The target is the large ribosomal subunit protein bL17m from Chaetothyriales, or possibly one domain of it.

Target sequence: MSTLKYRHLGRDSAHRRALLRNLVTSLIANESISTTWPKAKEAQRLAEKLITLGKKNTGAARERAKTIFFEPEREGHMDKLFGELRERYADRPGGYTRVLRQEAIRDDAGPSAILSLVDGPRDMRFSMTAKAIVRQRKENLDLNEMMLANMRKVTRFRINGEQALDEEVQRLERDLKEREEKEMIDFEEDGTMYEWARGEKSRPSGIKSKEKKGPGRLRRQRVGEDKEVPS

Starting nanobody, numbered sequentially: QVQLVESGGGLVQPGGSLRLSCVDSRSISGYLELNWYRQAPGKERELVAALSLLGRTNYADSVKGRFTISRDNAKNTVYLQMRDLKPEDTAVYYCNLKEFGYREYSPWGQGTQVTVSS

Backbone model:
């Protein structure tokens, strides 16, 4: 909730603007930032205006955009805004940014939102869509209407969007396969160890003492039955 | 494993029409590319029509304006509507598809023979 005192003081307004300029500059530079939800929503407004200026690409728009960035990196950010980002968003009528909550992390003192550039290398919705496809195929499930809509949404305005999504799915499939093969090799090298816990080979320092107990967990005897199975 | 079955071919006179069908037991709405190819005797298999996820179509120059690729997700079927058929369209027609995340296209089926003769 805003207070009258904070909103009506010029110094408070100037500090607020400087904060938002820093957030937006970092967003342009890094494609994605983590911050609190209120800051993300305010920075989103400024970032959307800034990208609109980049699309206009007039002398007036360039002068307005300069007021957002800071020296000494200003020219680099301007070049990205009026070059790469202008091209990226040329056919998109709006919605160049996305805010995602991080409230799934309970009791975490970290940032509570991610603000990111849409259709960029760190577009989280694009990444989540690719992961969902991989999961559905691993489970032999057909894609439902919601997933199909997400596939169209994340590819519609992205340059070579259909190819980009396919390449990301292929990359994720390769990574998953490599991880499973490494887990198989590690399991064979451990001999009779049934540990869970794959994580147990990489476990935190305290957990090694816990292996002696796992309910029963005993050493694992995988098959043959005094073992723990990964499930 | 995807298994595609082509049907709808036959003997037709020049100027005639046929609609080829390609059926899959799985939903086709999640595939990246849906394609029709043809192979005439003594020639290499060539792409005839393609349909992308976003609904973009690509046709061989020799069939533009005469052939239409489409899909019916409820029936898990890809169609190739052929109109104004010519003797040079005589070939075995095959469909295939590419799923997201796979480099390979689906295996070729037996195909369906289209013969255009006067």
């Amino acid at each position: 909730m805003s207070t009258l005192k904070y909103r009506h003081l010029g110094r408070d307004s100037a500090h607020r603007r400087a904060l938002l300029r820093n957030l937006v500059t970092s967003l342009i530079a890094n494609e994605s930032i983590s911050t609190t939800w209120p800051k993300a929503k305010e920075a989103q407004r400024l970032a959307e205006k800034l990208i609109t200026l980049g699309k206009k690409n007039t002398g007036a728009a360039r002068e307005r955009a300069k007021t957002i960035f800071f020296e000494p990196e200003r020219e680099g950010h301007m070049d990205k805004l009026f070059g790469e980002l202008r091209e990226r968003y040329a056919d998109r009528p709006g919605g160049y940014t996305r805010v995602l909550r991080q409230e799934a992390i309970r009791d975490d003192a970290g940032p509570s939102a991610i603000l990111s550039l849409v259709d960029g290398p760190r577009d989280m919705r694009f990444s989540m869509t690719a992961k969902a496809i991989v999961r559905q195929r691993k489970e032999n499930l057909d894609l439902n209407e919601m997933m199909l809509a997400n596939m169209r949404k994340v590819t519609r305005f992205r340059i070579n969007g259909e190819q980009a999504l396919d390449e990301e799915v292929q990359r994720l499939e390769r990574d998953l396969k490599e991880r499973e093969e490494k887990e198989m090799i590690d399991f064979e090298e451990d001999g009779t160890m049934y540990e869970w816990a794959r994580g147990e080979k990489s476990r935190p320092s305290g957990i090694k003492s816990k292996e002696k107990k796992g309910p029963g967990r005993l050493r694992r005897q995988r098959v043959g039955e005094d073992k723990e199975v990964p499930s | 494993q995807v298994q595609l079955v082509e049907s709808g071919g036959g003997l037709v006179q020049p100027g005639g029409s046929l609609r080829l069908s390609c059926v899959d037991s799985r939903s086709i709405s999640g595939y990246l590319e849906l394609n029709w190819y043809r192979q005439a005797p003594g020639k290499e298999r060539e792409l005839v029509a393609a349909l992308s996820l976003l609904g973009r179509t690509n046709y061989a120059d020799s069939v533009k304006g005469r052939f239409t690729i489409s899909r019916d997700n409820a029936k898990n079927t890809v169609y190739l509507q052929m109109r104004d058929l010519k003797p040079e369209d005589t070939a075995v027609y095959y469909c295939n598809l590419k799923e997201f995340g796979y480099r390979e296209y689906s295996p070729w089926g037996q195909g369906t023979q289209v013969t255009v003769s006067s």

All structures here were predicted, and the binding outcomes were computed from their interfaces rather than measured.

## Trial 1: S27→R + F100→N

The binder's S27, in CDR1, rested against target D142. In CDR3, F100 packed on target M151, L165, D166 and V169, and its backbone hydrogen-bonded to R137.

By the model, the variant was less likely to bind than the parent sequence. It had no reliable pose. Small, polar asparagine probably covered this largely hydrophobic patch poorly, though R27 may have contributed.

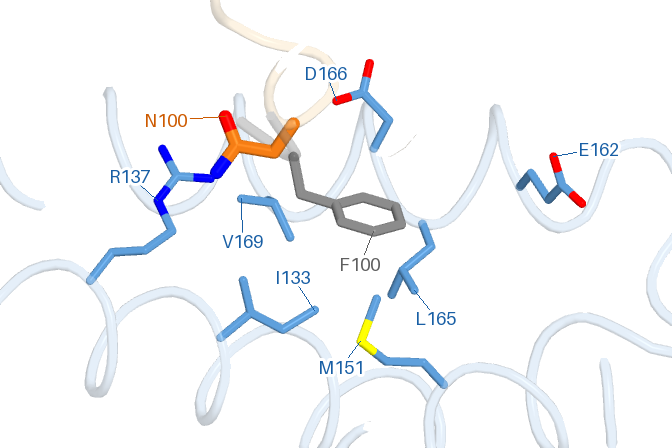
F100→N overlaid on the earlier pose near M151, L165 and V169, with the old side chain gray, the new one orange and target residues blue. Each close-up shows one of several predicted models, with close polar atoms joined by dashes; only those that persist from model to model count as bonds in the text.

## Trial 2: S29→G + S52→K

S29, in CDR1, touched target L148, while S52, in CDR2, hydrogen-bonded to target E162.

Predicted binding was about the same, and the parent sequence stayed. G29 made no lasting contact and K52 only grazed E162, suggesting that neither serine's contact was essential.

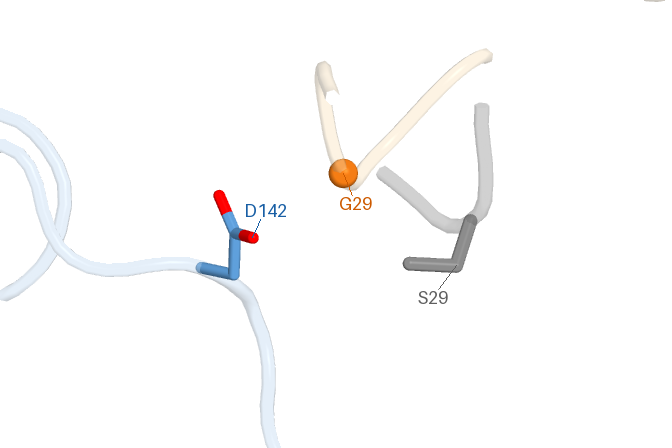
S29→G near target D142, with the old binder overlaid on the new pose.

## Trial 3: F100→Y + G101→S

F100 lay on the target's hydrophobic patch, and the backbone of neighboring G101 hydrogen-bonded to target D166.

This variant was expected to be a weaker binder. The model could not place it confidently. The added hydroxyl may have suited the patch poorly, or serine may have crowded a spot where glycine let the backbone approach closely.

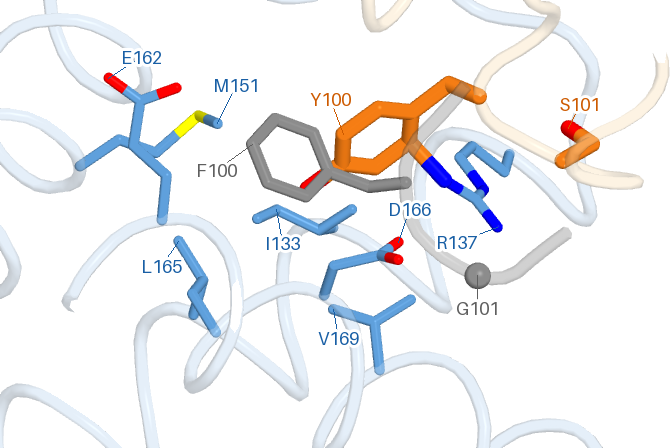
F100→Y + G101→S with target R137, M151, D166 and V169.

## Trial 4: S29→R + F100→Y

Substitutions again fell on S29, which touched target L148, and F100, on the patch around target M151.

The predicted chance of binding hardly moved, so neither was kept. R29 formed a salt bridge with target D142. Y100 preserved phenylalanine's contacts except with V169. Tyrosine thus seemed tolerable, pointing to G101→S as the problem in trial 3, unless the salt bridge masked a cost here.

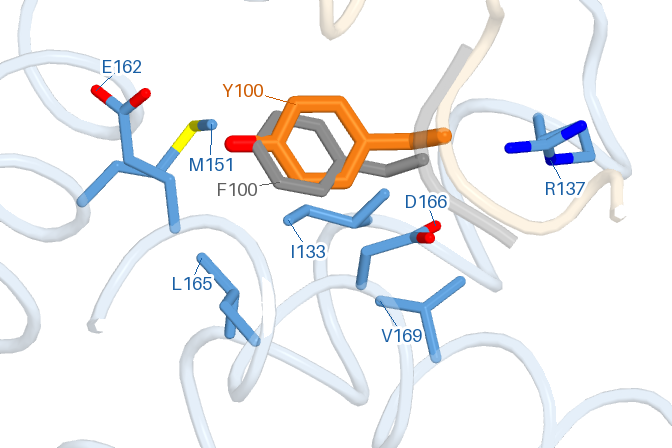
F100→Y with target R137, M151, L165 and D166.

## Trial 5: S27→A + G101→N

S27 lay against the target's loop at D142, and G101 held its backbone to D166 on a target helix.

The model rated this pair less likely to bind and found no dependable pose. Alanine was a small change, so the likelier cause was asparagine restricting or crowding the CDR3 backbone.

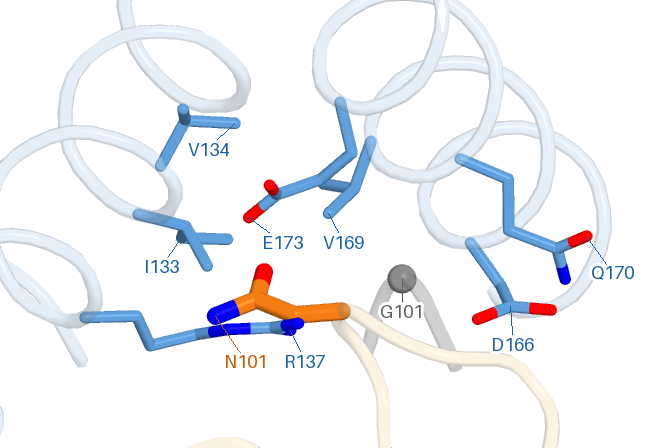
G101→N overlaid on the earlier pose near target R137, D166 and Q170.

## Trial 6: S52→D + L53→D

In CDR2, S52 hydrogen-bonded to target E162, and L53 packed on target M151 and E162.

A weaker binder was expected, with no trustworthy pose. The aspartates probably repelled E162, and D53 also removed a hydrophobic partner for M151.

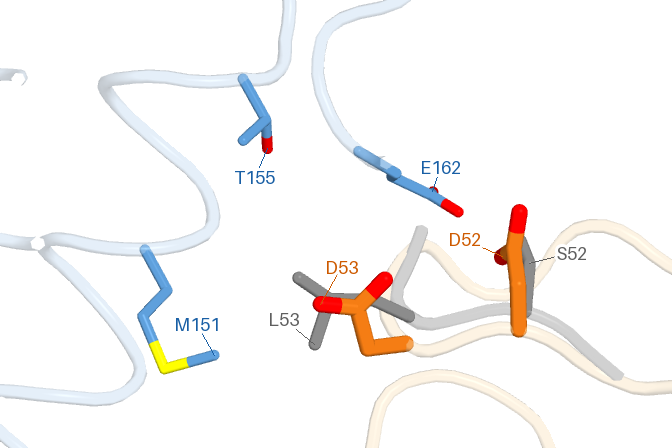
S52→D + L53→D overlaid on the earlier pose near target M151, T155 and E162.

## Trial 7: E33→D + Y102→L

E33, in CDR1, had no consistent target contact. Y102, in CDR3, packed against target R137 and hydrogen-bonded to it.

The variant was more likely to bind, by the model, and became the parent sequence. L102 only brushed target R137, D166 and Q170, and D33 sat near the like-charged D166, so their own contacts did not explain the gain. Elsewhere, binder E99 gained a salt bridge with R137 and Y31 packed on target L143, while L32 left D166. Removing the tyrosine may have freed R137 for E99.

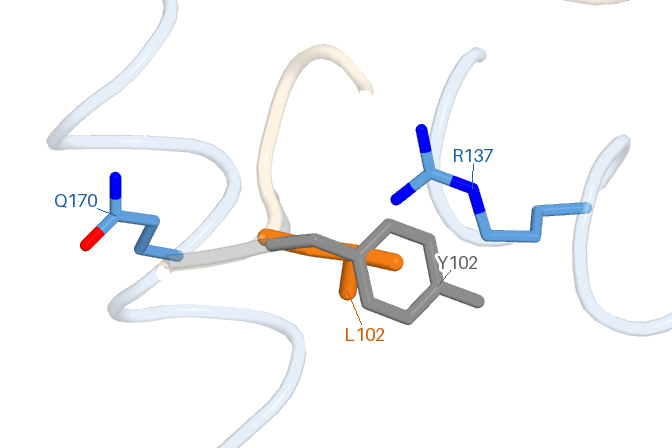
Y102→L beside target R137 and Q170.

## Trial 8: G101→E + R103→F

G101 still bonded to target D166 through its backbone. R103, further along CDR3, packed on target Q170, close to the like-charged R174.

The result was expected to be a much weaker binder, and its placement was uncertain. Glutamate likely brought both bulk and repulsion beside D166, although F103's share could not be separated.

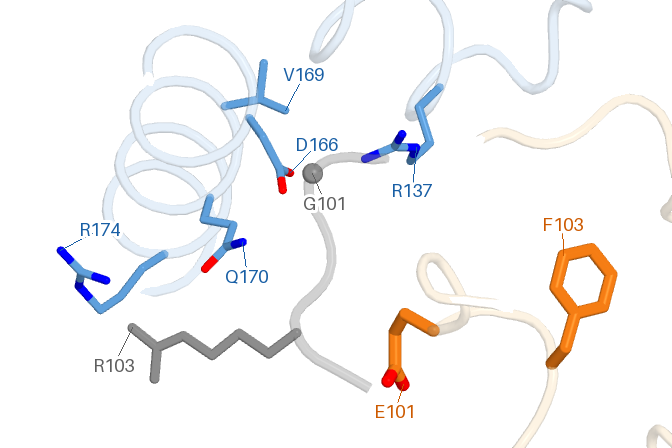
G101→E + R103→F overlaid on the earlier pose near target D166, Q170 and R174.

## Trial 9: L53→I + K98→Y

L53 now packed on target L143, L148 and M151. K98, in CDR3, formed a salt bridge with target D166.

Binding became far less likely, by the model, and no convincing pose emerged. Isoleucine branches closer to the backbone than leucine and may have fitted badly, or losing the salt bridge may have mattered.

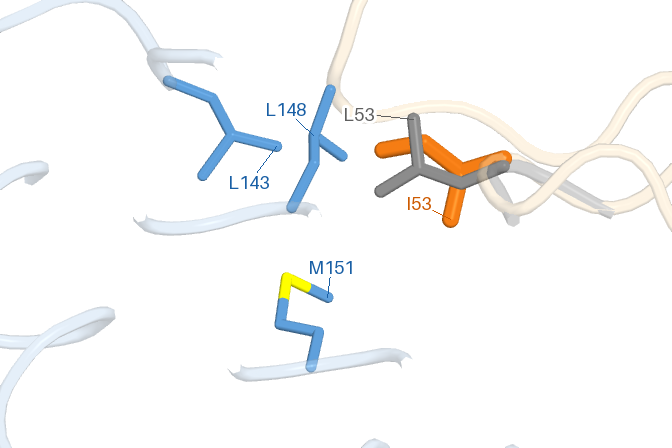
L53→I overlaid on the earlier pose near target L143, L148 and M151.

## Trial 10: Y31→K + S52→D

Y31, in CDR1, packed on target I133 and L143 and hydrogen-bonded to Q136 and the L143 backbone. S52 bonded to target E162.

The model predicted a far weaker binder and could not settle on a pose. Lysine probably could not replace the ring's broad packing, and D52 again put negative charge where E162 could repel it.

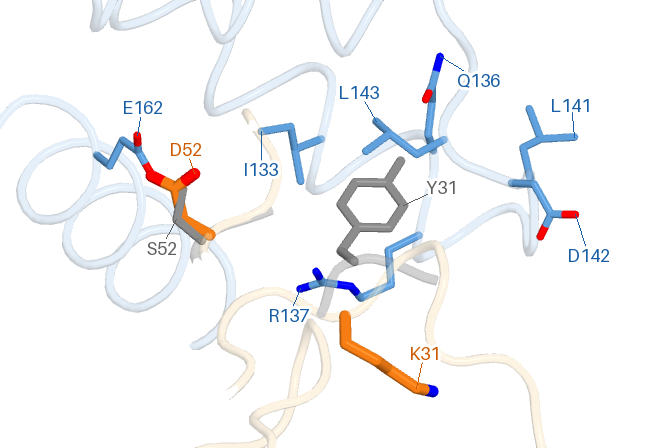
Y31→K + S52→D overlaid on the earlier pose near target I133, Q136, L143 and E162.

## Trial 11: G30→N + R103→G

G30, in CDR1, made no steady contact, while R103 lay on target Q170 near R174.

Together these were expected to give a stronger binder, and both entered the parent sequence. N30 packed on target D142 and L143 and hydrogen-bonded to the L143 backbone. Binder Y31 gained packing on target R137 and bonds to the R137 and L141 backbones, though L53 left L148. G103 scarcely reached Q170. A firmer grip on the target's loop and less repulsion from R174 could both have helped.

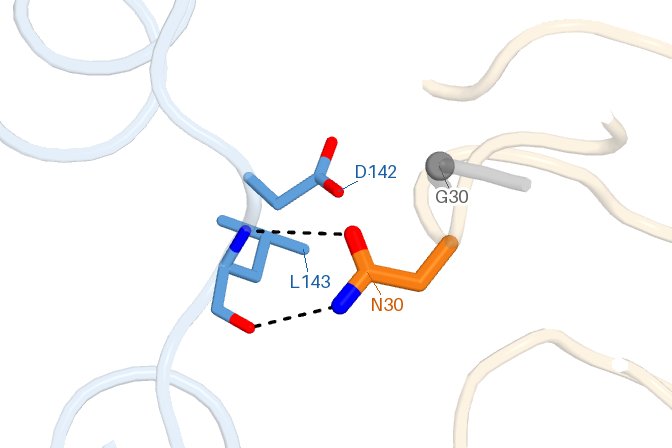
G30→N beside target D142 and L143.

## Trial 12: N30→G + L54→F

N30 held the target's loop at D142 and L143. L54, in CDR2, packed on target M151, R152 and E162.

By the model, this variant was much less likely to bind. G30 only skimmed target L143 and L148, and Y31 lost the contacts it had just gained. F54 kept leucine's partners and added a backbone bond to E162, while binder L32 and L53 regained D166 and L148, respectively. The loosened hold on the loop was therefore the likelier cause, supporting a role for N30.

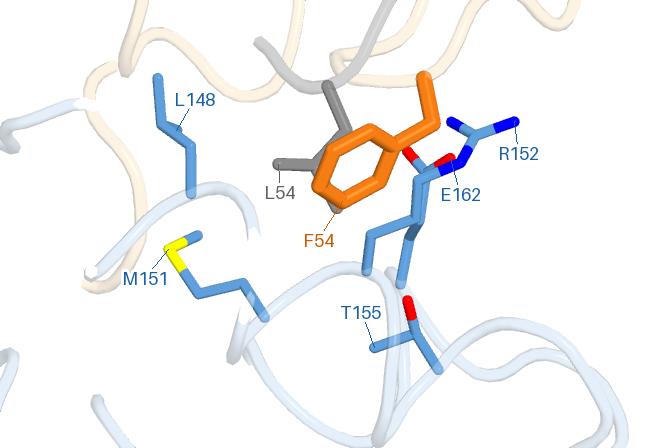
L54→F with target M151, R152 and E162.

## Trial 13: R56→T + K98→Y

R56, in CDR2, packed against target E162, and K98 was salt-bridged to target D166.

A stronger binder was expected, and this became the parent sequence. T56 hydrogen-bonded to E162. Y98 packed on D166 and hydrogen-bonded to it and to target Q170, while F100 lost touch with V169. Well-placed hydroxyls apparently served these acids at least as well as positive charges. This also cast suspicion on L53→I in trial 9, although the parent sequence had since changed.

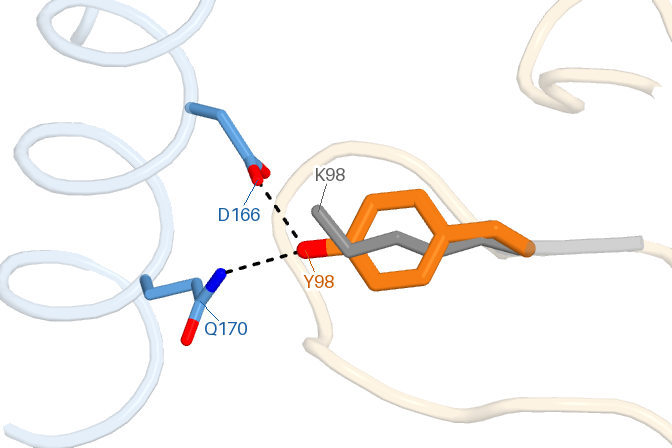
K98→Y beside target D166 and Q170.

## Trial 14: Y31→W + G101→D

Y31 packed on target R137, L141 and L143 and bonded to the R137 and L141 backbones. G101 maintained its backbone bond to target D166.

The model judged binding far less likely and offered no credible pose. Tryptophan is bulkier and lacks tyrosine's hydroxyl, while aspartate may have crowded and repelled D166. Either could account for the loss.

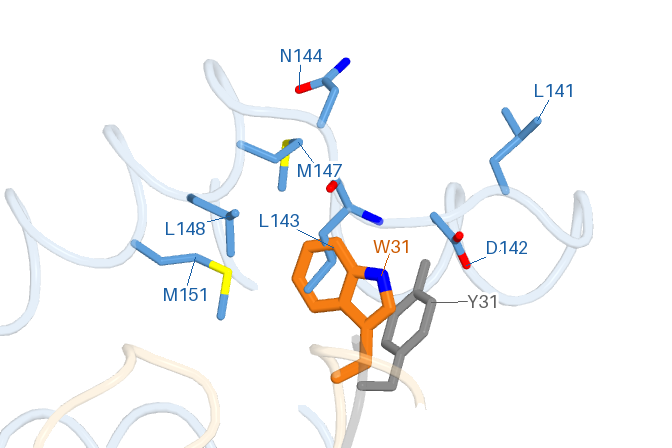
Y31→W overlaid on the earlier pose near target L141, D142 and L143.

## Trial 15: L53→R + F100→I

L53 and F100 both packed on target M151. F100 also covered target L165 and D166, with its backbone bonded to R137.

This design was expected to be a much weaker binder. The pose shifted: R53 still touched M151, and I100 kept the R137 bond and D166 contact but traded M151 and L165 for I133 and V169. Binder L102 lost its packing on target R137 and E173. Isoleucine probably could not span the patch as a ring did, and arginine may have suited M151 poorly.

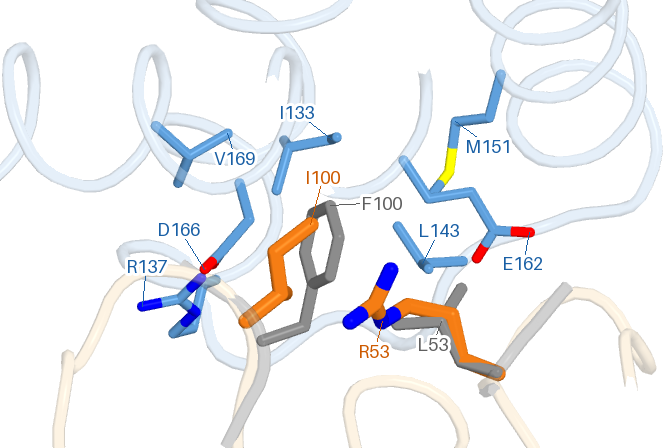
L53→R + F100→I with target I133, M151, D166 and V169.

## What this target wants

The best design came from trial 13 and carried G30→N + E33→D + R56→T + K98→Y + Y102→L + R103→G. It was far more likely to bind than the starting nanobody, by the model, with a moderately confident interface.

Final sequence: QVQLVESGGGLVQPGGSLRLSCVDSRSISNYLDLNWYRQAPGKERELVAALSLLGTTNYADSVKGRFTISRDNAKNTVYLQMRDLKPEDTAVYYCNLYEFGLGEYSPWGQGTQVTVSS

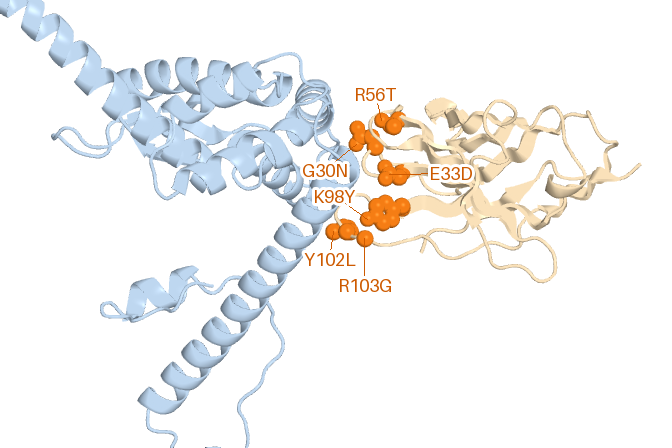
The final complex, with the target pale blue, the binder pale orange and side chains that differ from the start as orange spheres.

Because substitutions came in pairs, individual preferences remain inferences. In CDR1, the predictions favor N30 and Y31, combining packing with hydrogen bonds to the backbone in and beside the target's L141–L143 loop. Around target M151, they favor leucines at binder positions 53 and 54 and an aromatic ring at 100. The target's acids suit neutral hydrogen-bond donors: S52 and T56 for E162, and Y98 for D166. Target R137 pairs with the binder's E99, with L102 packed alongside.

The predictions also favor keeping G101, since every variant that replaced it fared worse. They argue against acidic side chains at binder positions 52 and 53, near target E162, against replacing Y31 or N30, and against a nonaromatic residue at 100.